Target, a HigA family antitoxin from Pseudomonadota: MAARKIKLTHPGKILREEFIEPVGLSAYALAKALGVPLPRVNDIVREKRSISPEMAALLSAYFGTSDGYWINLQAHFDLEKAKDKVGKQAARISPHPHGADGTLQPV

Starting antibody Fv: VH: EVQLQQSGAELVRAGSSVKMSCKASGYTFTSYAMNWVKQRPGQGLEWIGYIYTLTDKTKYNEKFKGKTTLTVDKSSSTAYMQLRSLTSEDSAVYFCARHPLPGQHRAMDYWGQGTTLTVSS VL: DISMTQGTSSLSARLGDRVTISCRASQDVFIFLNWYQQKPDGTVSLLIYYTSNLQSGVPSRFSGSGSGTDYSLTISTLEQEDIATYFCQQVLYYPRTFGGGTKLEIK

A model of the two together, with the target as the first chain:
């Protein structure tokens, strides 16, 4: 039973659609408020650039989200994207031997 | 006290349009998005879309995009949903429900009582 | 669209029982999962947001858990007022989608 794959949500889409657009904020105004170059914000909201840990901290401070909100969204996006890319390679890996308790066993 | 008061039940003919309302009180209207949800007997809940009450920006479930128009009147703190070209498939209960902005969790934390729409042939 | 599957459409339990309602997403929804209660009179309320956060005013006998694609709502000690239909909802992807509901009845 194959699940249909829906395009992964880039964190920039969430920033744009759930945070910026609701309040009529512009990318320019946000960049000014964060003290960062406009192109950094623009590239994120256009889904062309990752949210760095530094940017994640600034966004959390500005919007009042938890410290981990943006970095965890980015990590999730990056991981799911990586799984798509390496799925066949990962499926061919023979797991290292494990005991019943999940501990790694000597080779 | 937060209230979302929806307009009364509607009985309408197939092919016509209907516009139902959701009047908000007890909170800052522009601090929340307004969602609309359809419930048909036996089919559960379907998200229709939301509207950002400050900016009038909308997001629709593609299934409803040609069927529905969402609007707001900020001066009366009222959200509206218009359904067009009605068929029996549109007979349902329709809920409005707010979610707080910015949309961290996007949970609909307060729901209206629902408006029952019956479409007759 | 992300399909949300609740394990059963109806469930009977006795007063005082521990009840668990399951919800599975067709794709990882990264804890963006909410639970709603619909009473027999049609009234809908938020119970749990973001997988495990209890909405204000909701009794502590309700809890939520899960990650990835698999989520659950637990009622630790079933009470008469808990007769309702329970819906999960994912809010990471558009369109937002609900599970089919689990109708809970007292036996």
């Amino acid at each position: 039973m194959a699940a249909r794959k829906i395009k992964l949500t880039h964190p920039g889409k969430i920033l744009r659609e759930e945070f910026i657009e609701p309040v009529g904020l512009s990318a320019y105004a946000l960049a000014k408020a964060l003290g960062v170059p406009l192109p950094r914000v623009n590239d994120i909201v256009r889904e062309k650039r990752s949210i760095s840990p530094e940017m994640a901290a600034l966004l959390s401070a500005y919007f009042g989200t938890s410290d981990g909100y943006w970095i965890n969204l980015q990590a999730h996006f990056d991981l799911e994207k990586a799984k798509d890319k390496v799925g066949k390679q990962a499926a061919r890996i023979s797991p290292h031997p494990h005991g019943a308790d999940g501990t790694l066993q000597p080779v | 006290e937060v209230q979302l008061q929806q307009s009364g039940a509607e009985l309408v003919r197939a092919g016509s349009s209907v516009k139902m309302s959701c009047k908000a009180s007890g909170y800052t209207f522009t601090s929340y998005a307004m969602n609309w949800v359809k419930q048909r007997p036996g089919q559960g809940l379907e998200w229709i879309g939301y509207i950002y009450t400050l900016t009038d920006k909308t997001k629709y479930n593609e299934k409803f995009k040609g069927k529905t128009t969402l609007t707001v009147d900020k001066s009366s703190s009222t959200a509206y949903m218009q359904l067009r070209s009605l068929t029996s498939e549109d007979s349902a209960v329709y809920f409005c429900a707010r979610h707080p902005l910015p949309g961290q969790h996007r949970a609909m934390d307060y729901w209206g009582q629902g408006t029952t729409l019956t479409v007759s042939s | 669209d992300i399909s949300m599957t609740q394990g059963t459409s109806s469930l009977s339990a006795r007063l005082g029982d521990r009840v668990t309602i399951s919800c599975r997403a067709s794709q990882d929804v990264f804890i963006f999962l909410n639970w709603y209660q619909q009473k027999p009179d049609g009234t809908v309320s938020l119970l749990i947001y973001y997988t495990s956060n209890l909405q204000s005013g909701v009794p502590s006998r309700f809890s939520g858990s899960g990650s990835g694609t698999d989520y659950s709502l637990t009622i630790s000690t079933l009470e008469q007022e808990d007769i309702a239909t329970y819906f999960c909802q994912q809010v990471l992807y558009y369109p937002r989608t609900f599970g089919g509901g689990t109708k809970l009845e007292i036996k």

The Fv covers a largely helical site. Its heavy chain faces acidic Glu17, Glu18 and Glu21 and nonpolar Phe19, Pro22 and Val23. Its light chain reaches from Ile6, Leu8 and Lys13 to Tyr69, Leu73 and His76. Binder residues carry H: or L:, and target residues have no prefix. Numbering is sequential along each chain, not by an antibody scheme.

All structures and shifts in binding are computed; none is measured. Each mutant is made from and compared with the reference, the best design so far.

## Mutant 1: heavy position 101

H:Leu101Met replaces a CDR-H3 leucine that packs against Pro22. The interaction is predicted to lose strength against the reference.

Methionine only grazes Val23. H:Arg106 gains a salt bridge to Glu18, but H:Tyr52 loses its Glu18 hydrogen bond and its packing on Glu17 and Glu21. Branched leucine probably fits the proline ring better than a flexible chain does.

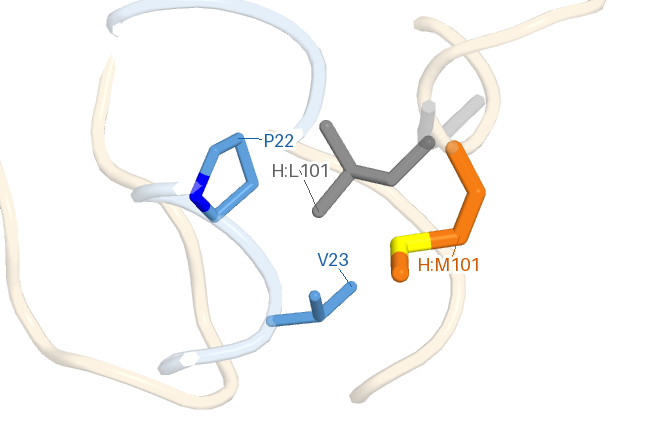
H:Leu101Met near Pro22 and Val23, with the old side chain gray, the new one orange and target residues blue. Only one of the repeated predictions is pictured each time, with dashes for its possible hydrogen bonds; the text follows the consensus of the predictions, so the two can differ.

## Mutant 2: CDR-H2, CDR-H3 and CDR-L3

In H:Leu54Arg/H:Gln104Leu/L:Tyr94Leu, the original leucine touches Val23 and the glutamine lies against Phe19, Thr65 and Tyr69. The tyrosine packs on Lys13 and hydrogen-bonds to Glu18. Predicted binding moves sharply downward.

H:Arg54 still meets Val23, but H:Leu104 packs only on Thr65, while keeping the backbone bond to Tyr69. L:Leu94 has no hydroxyl for Glu18, which also trades H:Tyr52 for H:Tyr50 as a partner. Lost packing and hydrogen bonding may both contribute.

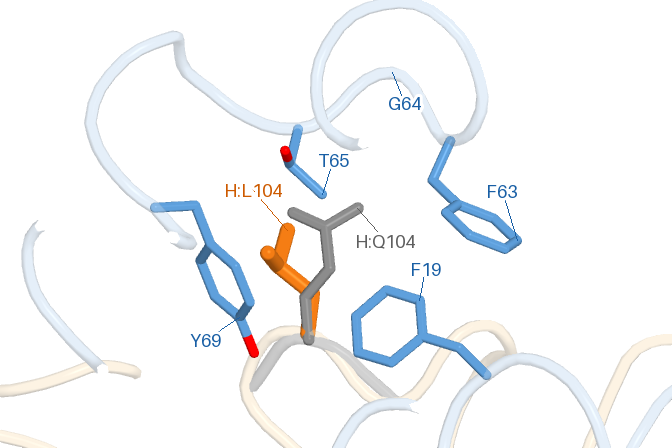
H:Gln104Leu with Phe19, Thr65 and Tyr69.

## Mutant 3: light position 92

L:Leu92Thr alters a CDR-L3 residue that only brushes Thr9 and Ile14. It appears highly detrimental to predicted binding.

No reliable complex emerges, which such faint contacts do not explain. Leucine may help shape the loop.

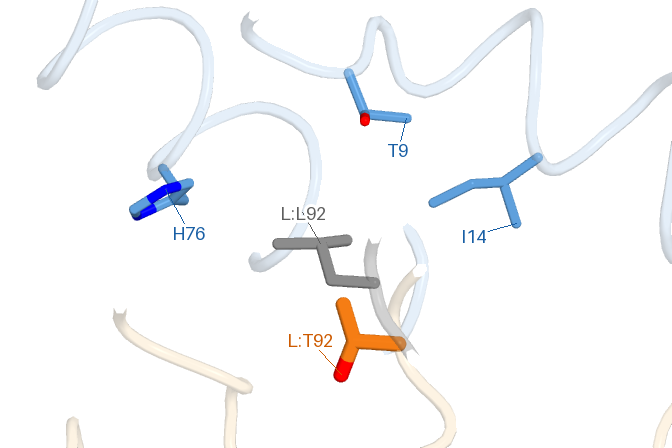
L:Leu92Thr with Thr9, Ile14 and His76.

## Mutant 4: CDR-H3 and CDR-L1

H:Gly103Leu/L:Gln27Asp/L:Phe30Trp replaces a glycine bonded backbone to backbone with Glu18, a glutamine contacting Lys5 and Ile6, and a ring resting on Asn72, Leu73 and His76. The modelled interaction loses much of the reference's strength.

The binder's placement becomes uncertain. Added bulk at H:103 or L:30 could crowd the interface, but the changes cannot be separated.

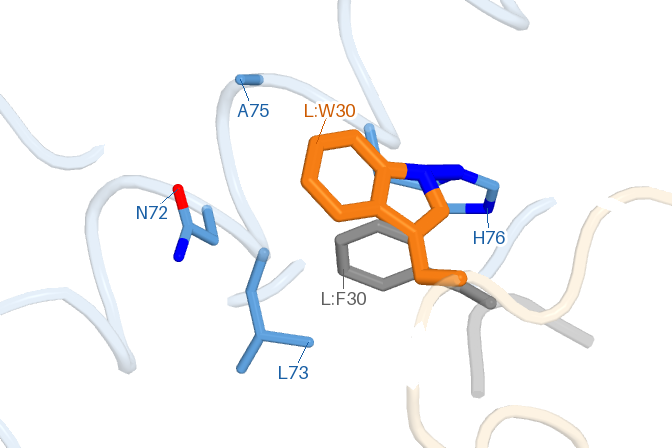
L:Phe30Trp with Asn72, Leu73 and His76.

## Mutant 5: CDR-H2, CDR-H3 and CDR-L1

Before H:Tyr50His/H:Leu101Glu/L:Phe30Leu, the tyrosine skims Glu17 and Glu18, the leucine meets Pro22, and the phenylalanine spans Asn72, Leu73 and His76. The computed direction of binding is steeply downward.

H:His50 finds no stable partner, L:Leu30 misses Asn72, and H:Gln104 leaves Tyr69, although L:Tyr93 gains a hydrogen bond to His76. H:Glu101 still touches Pro22 but brings negative charge toward an acidic helix, a plausible cost alongside the reduced packing.

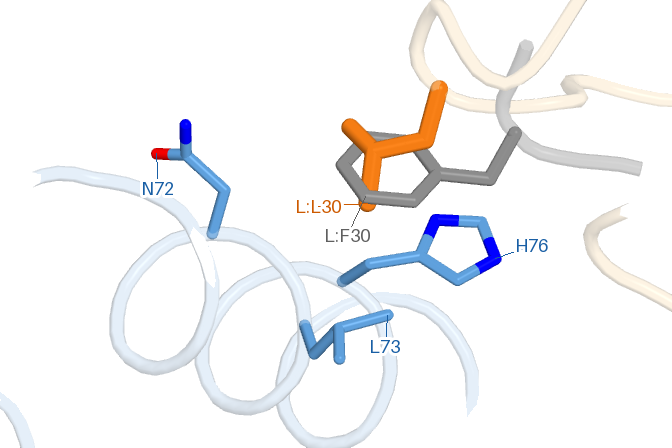
L:Phe30Leu with Asn72, Leu73 and His76.

## Mutant 6: CDR-H2, CDR-L1 and CDR-L3

H:Thr55Leu/L:Asp28Ser/L:Tyr93Ile replaces a threonine loosely bordering Glu21 through Gly24, an aspartate against His76 and near Glu80, and a tyrosine on Ile6 and Leu8. The combination appears detrimental in the prediction.

L:Ser28 hydrogen-bonds to His76 and removes the like-charge pairing with Glu80, while H:Leu55 stays peripheral. L:Ile93 misses Leu8, and contacts from H:Tyr52 to Glu17 and Glu21 and from H:Gln104 to Tyr69 are lost. These losses may outweigh the charge relief.

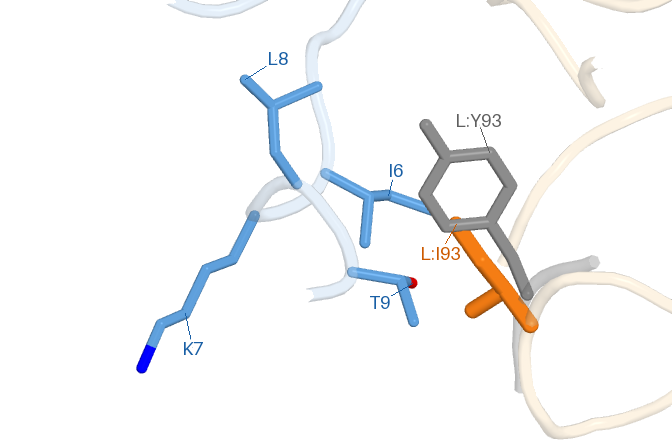
L:Tyr93Ile with Ile6 and Leu8.

## Mutant 7: heavy position 52

H:Tyr52His replaces a CDR-H2 ring that packs on Glu17, Glu21 and Pro22 and hydrogen-bonds to Glu18 and the Glu17 backbone. The interaction is predicted to weaken greatly.

No dependable binding mode remains. Histidine is shorter and more polar, and probably cannot reproduce the contacts that hold this particular pose.

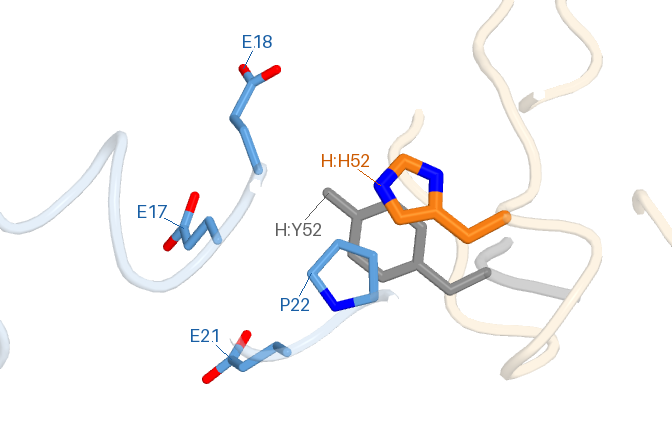
H:Tyr52His with Glu17, Glu18, Glu21 and Pro22.

## Mutant 8: CDR-H3 and CDR-L3

H:Leu101Gly/L:Tyr93Lys/L:Tyr94Lys exchanges side chains that contact, respectively, Pro22, the Ile6 and Leu8 pair, and Lys13 with Glu18. Expected binding falls far below the reference.

The complex cannot be modelled with confidence. Much packing surface is removed, and the lysines may be repelled by Lys13, though no single cause is isolated.

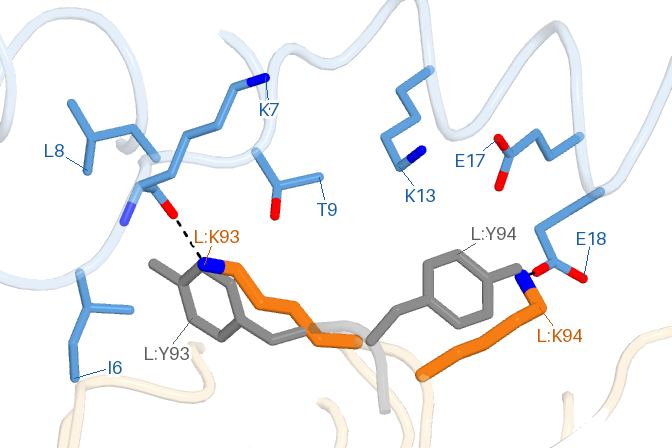
L:Tyr93Lys and L:Tyr94Lys with Ile6, Leu8, Lys13 and Glu18.

## Mutant 9: CDR-H3 and CDR-L2

In H:Pro102Thr/H:Arg106Tyr/L:Tyr50Ile, the proline originally rests on Phe19, the arginine touches Glu18 and hydrogen-bonds to Tyr69, and the tyrosine lightly meets Tyr69. The set appears severely detrimental to modelled binding.

The binder has no well-defined position. Losing proline's rigidity or the positive charge beside Glu18 could each be responsible.

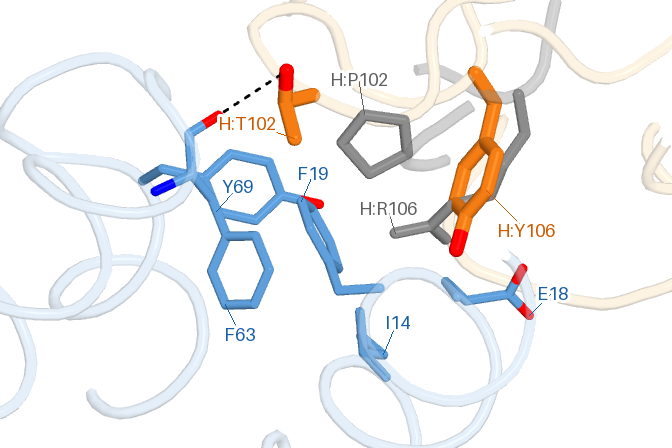
H:Arg106Tyr and H:Pro102Thr with Glu18, Phe19 and Tyr69.

## Mutant 10: light position 93

L:Tyr93Asp puts an acid in place of the ring packed on Ile6 and Leu8. The predicted interaction gains strength, and this mutant becomes the reference.

L:Asp93 forms a salt bridge with Lys13, which likely outweighs its proximity to Glu17. The pose also shifts: H:Arg106 gains a salt bridge to Glu18, H:Pro102 reaches Val23 and H:Lys57 reaches Gly24. H:Tyr52 gives up its bonds to Glu17 and Glu18.

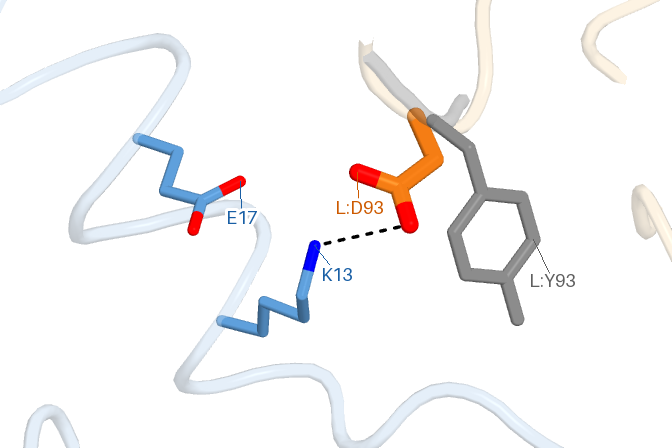
L:Tyr93Asp with Lys13 and Glu17, the old binder laid onto the new pose.

## Mutant 11: heavy position 52

H:Tyr52Val shrinks a residue that now packs only on Pro22. Predicted binding stays about level, and the reference is retained.

Valine keeps the Pro22 contact. Nearby, H:Pro102 trades Val23 for Phe63, H:Gly103 bonds to the Glu18 backbone and H:Gln104 meets Phe19. With the tyrosine's hydrogen bonds already gone, a small nonpolar group seems sufficient, whereas histidine was tested in the earlier pose.

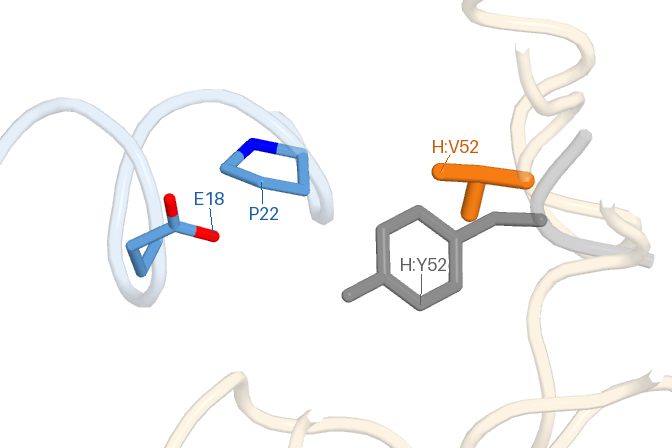
H:Tyr52Val with Glu18 and Pro22.

## Mutant 12: CDR-H3, CDR-L1 and CDR-L3

H:Gly103Lys/L:Asp28Thr/L:Tyr94Lys replaces a glycine now loosely near Phe19 and Phe63, an aspartate packed on Leu8 and hydrogen-bonded to His76, and a tyrosine bonded to Glu18. The changes appear detrimental to computed binding.

L:Lys94 makes salt bridges with Glu17 and Glu18, H:Lys103 adds little, and CDR-H2 regains some earlier contacts. However, L:Thr28 keeps only its packing on His76, and L:Gln27 leaves Lys7. The new salt bridges apparently do not offset the combined losses.

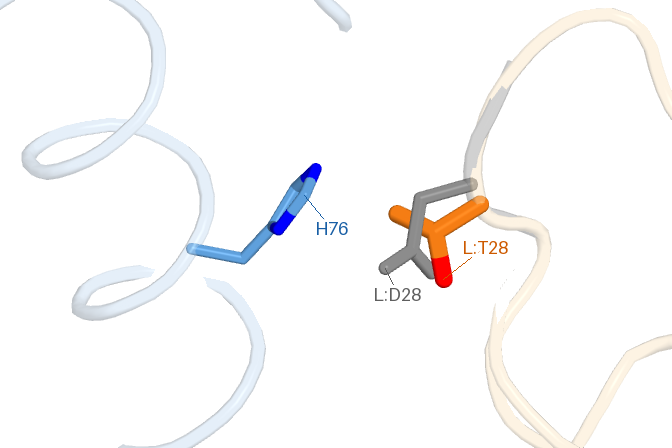
L:Asp28Thr with His76, the old binder laid onto the new pose.

## Mutant 13: CDR-H2, CDR-H3 and CDR-L1

H:Tyr50Gln/H:Arg106Leu/L:Phe30Leu removes a faint contact with Pro22, an arginine linking Glu18 and Tyr69, and the ring across Asn72, Leu73 and His76. The interaction is expected to lose a great deal of strength.

H:Gln50 makes no lasting contact. H:Leu106 touches Glu18 but can form neither the salt bridge nor the Tyr69 hydrogen bond, and L:Leu30 reaches only His76. The last two are the likelier causes.

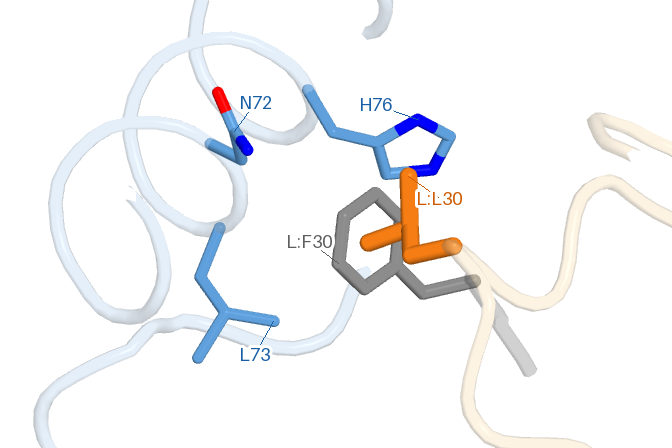
L:Phe30Leu with Asn72, Leu73 and His76.

## Mutant 14: light position 96

L:Arg96His replaces the CDR-L3 salt-bridge partner of Glu18. Modelled binding drops steeply.

Histidine, shorter and mostly uncharged at neutral pH, scarcely reaches Glu18, and H:Lys57 leaves Gly24. As a lone change, this is the clearest sign that Glu18 needs a long, positively charged partner.

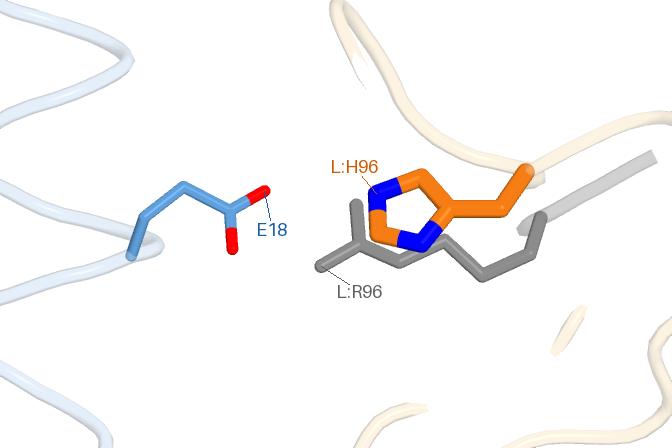
L:Arg96His with Glu18.

## Mutant 15: light position 92

L:Leu92Tyr enlarges a residue that packs on Thr9 in the current pose. It appears detrimental to predicted binding.

Tyrosine keeps that contact and adds none, while H:Lys57 loses Gly24. The contacts explain little, but together with the threonine result this suggests a space suited to leucine's size and shape.

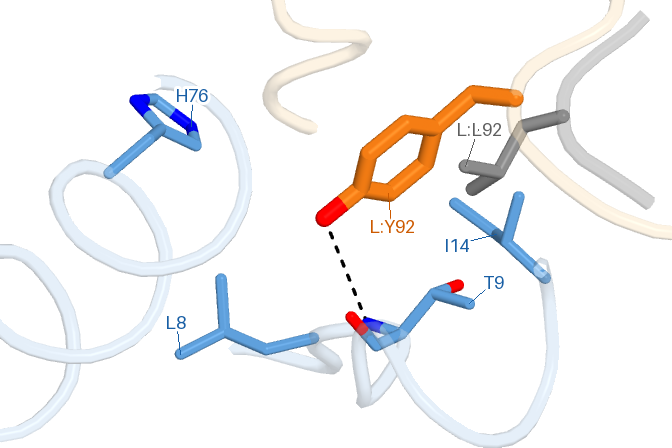
L:Leu92Tyr with Leu8, Thr9, Ile14 and His76.

## Mutant 16: light position 32

L:Phe32Trp expands a CDR-L1 ring now lying against Ile14 and Tyr69. The computed interaction loses strength by a wide margin.

Tryptophan keeps both contacts and adds Leu73, while H:Lys57 again leaves Gly24. These contacts do not account for so large a loss; the bigger ring may strain a close fit.

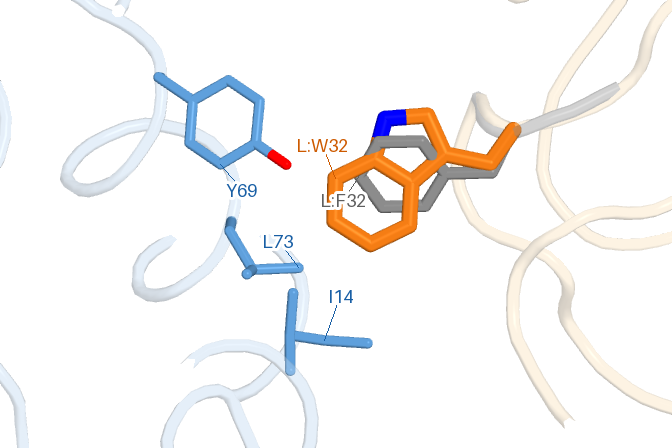
L:Phe32Trp with Ile14, Tyr69 and Leu73.

## Mutant 17: CDR-H2, CDR-L1 and CDR-L3

In H:Lys57Thr/L:Phe30Tyr/L:Asp93Glu, the lysine starts against Pro22 and Gly24, the phenylalanine against Asn72, Leu73 and His76, and the aspartate paired with Lys13 near Glu17. Predicted binding moves upward, and the mutant becomes the reference.

H:Thr57 packs on Pro22 and hydrogen-bonds to its backbone. L:Glu93 keeps the Lys13 salt bridge, adds a Thr9 hydrogen bond, packs on both, and is no longer close to Glu17. L:Tyr30 retains Leu73 and His76. L:Tyr94 gains Glu17, while L:Phe32 loses Tyr69. Glutamate's longer reach and threonine's hydroxyl plausibly help, but neither is tested alone.

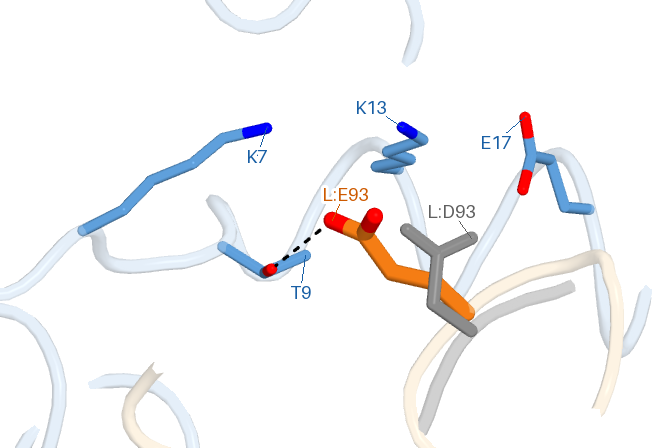
L:Asp93Glu with Thr9, Lys13 and Glu17.

## The resulting design and the target's preferences

The best design overall carries H:Lys57Thr/L:Phe30Tyr/L:Tyr93Glu. It has a confidently modelled interface and is predicted to bind better than the starting Fv.

Final sequence: VH: EVQLQQSGAELVRAGSSVKMSCKASGYTFTSYAMNWVKQRPGQGLEWIGYIYTLTDTTKYNEKFKGKTTLTVDKSSSTAYMQLRSLTSEDSAVYFCARHPLPGQHRAMDYWGQGTTLTVSS VL: DISMTQGTSSLSARLGDRVTISCRASQDVYIFLNWYQQKPDGTVSLLIYYTSNLQSGVPSRFSGSGSGTDYSLTISTLEQEDIATYFCQQVLEYPRTFGGGTKLEIK

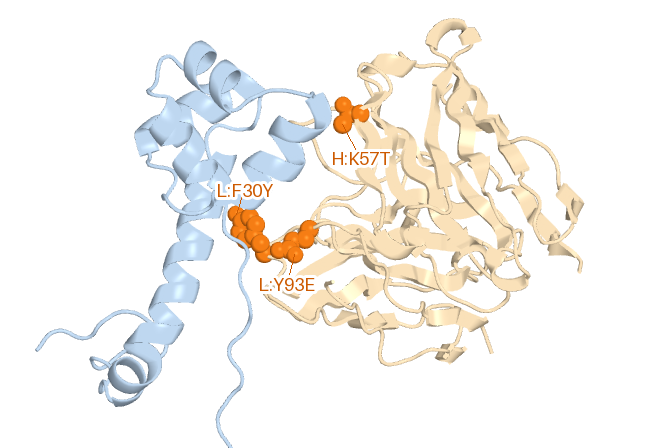
The final complex, with the target pale blue, the binder pale orange and side chains that differ from the start as orange spheres.

The predictions favor matched charges on the helix bearing Lys13 and Glu18. Glu18 is best served by arginines at L:96 and H:106 and a tyrosine hydroxyl at L:94, with the firmest evidence for L:96. Lys13 favors an acid at L:93, where glutamate also reaches Thr9. H:Lys59 pairs with Glu21 in the final model.

Around these charges, the models favor closely fitted side chains. Phe19, Pro22 and Val23 take nonpolar packing from H:Pro102 and H:52, where tyrosine or valine serves in the shifted pose. Threonines at H:55 and H:57 bond to the Pro22 backbone. Leu73 and His76 suit phenylalanine or tyrosine at L:30, while L:Gln27 and L:Asp28 hold the loop from Lys7 to Thr9.

The predictions argue against removing the arginines at Glu18, enlarging L:Phe32, or replacing the leucines at L:92 and H:101. An added contact or salt bridge is not enough to raise predicted binding when it comes at the expense of the surrounding fit.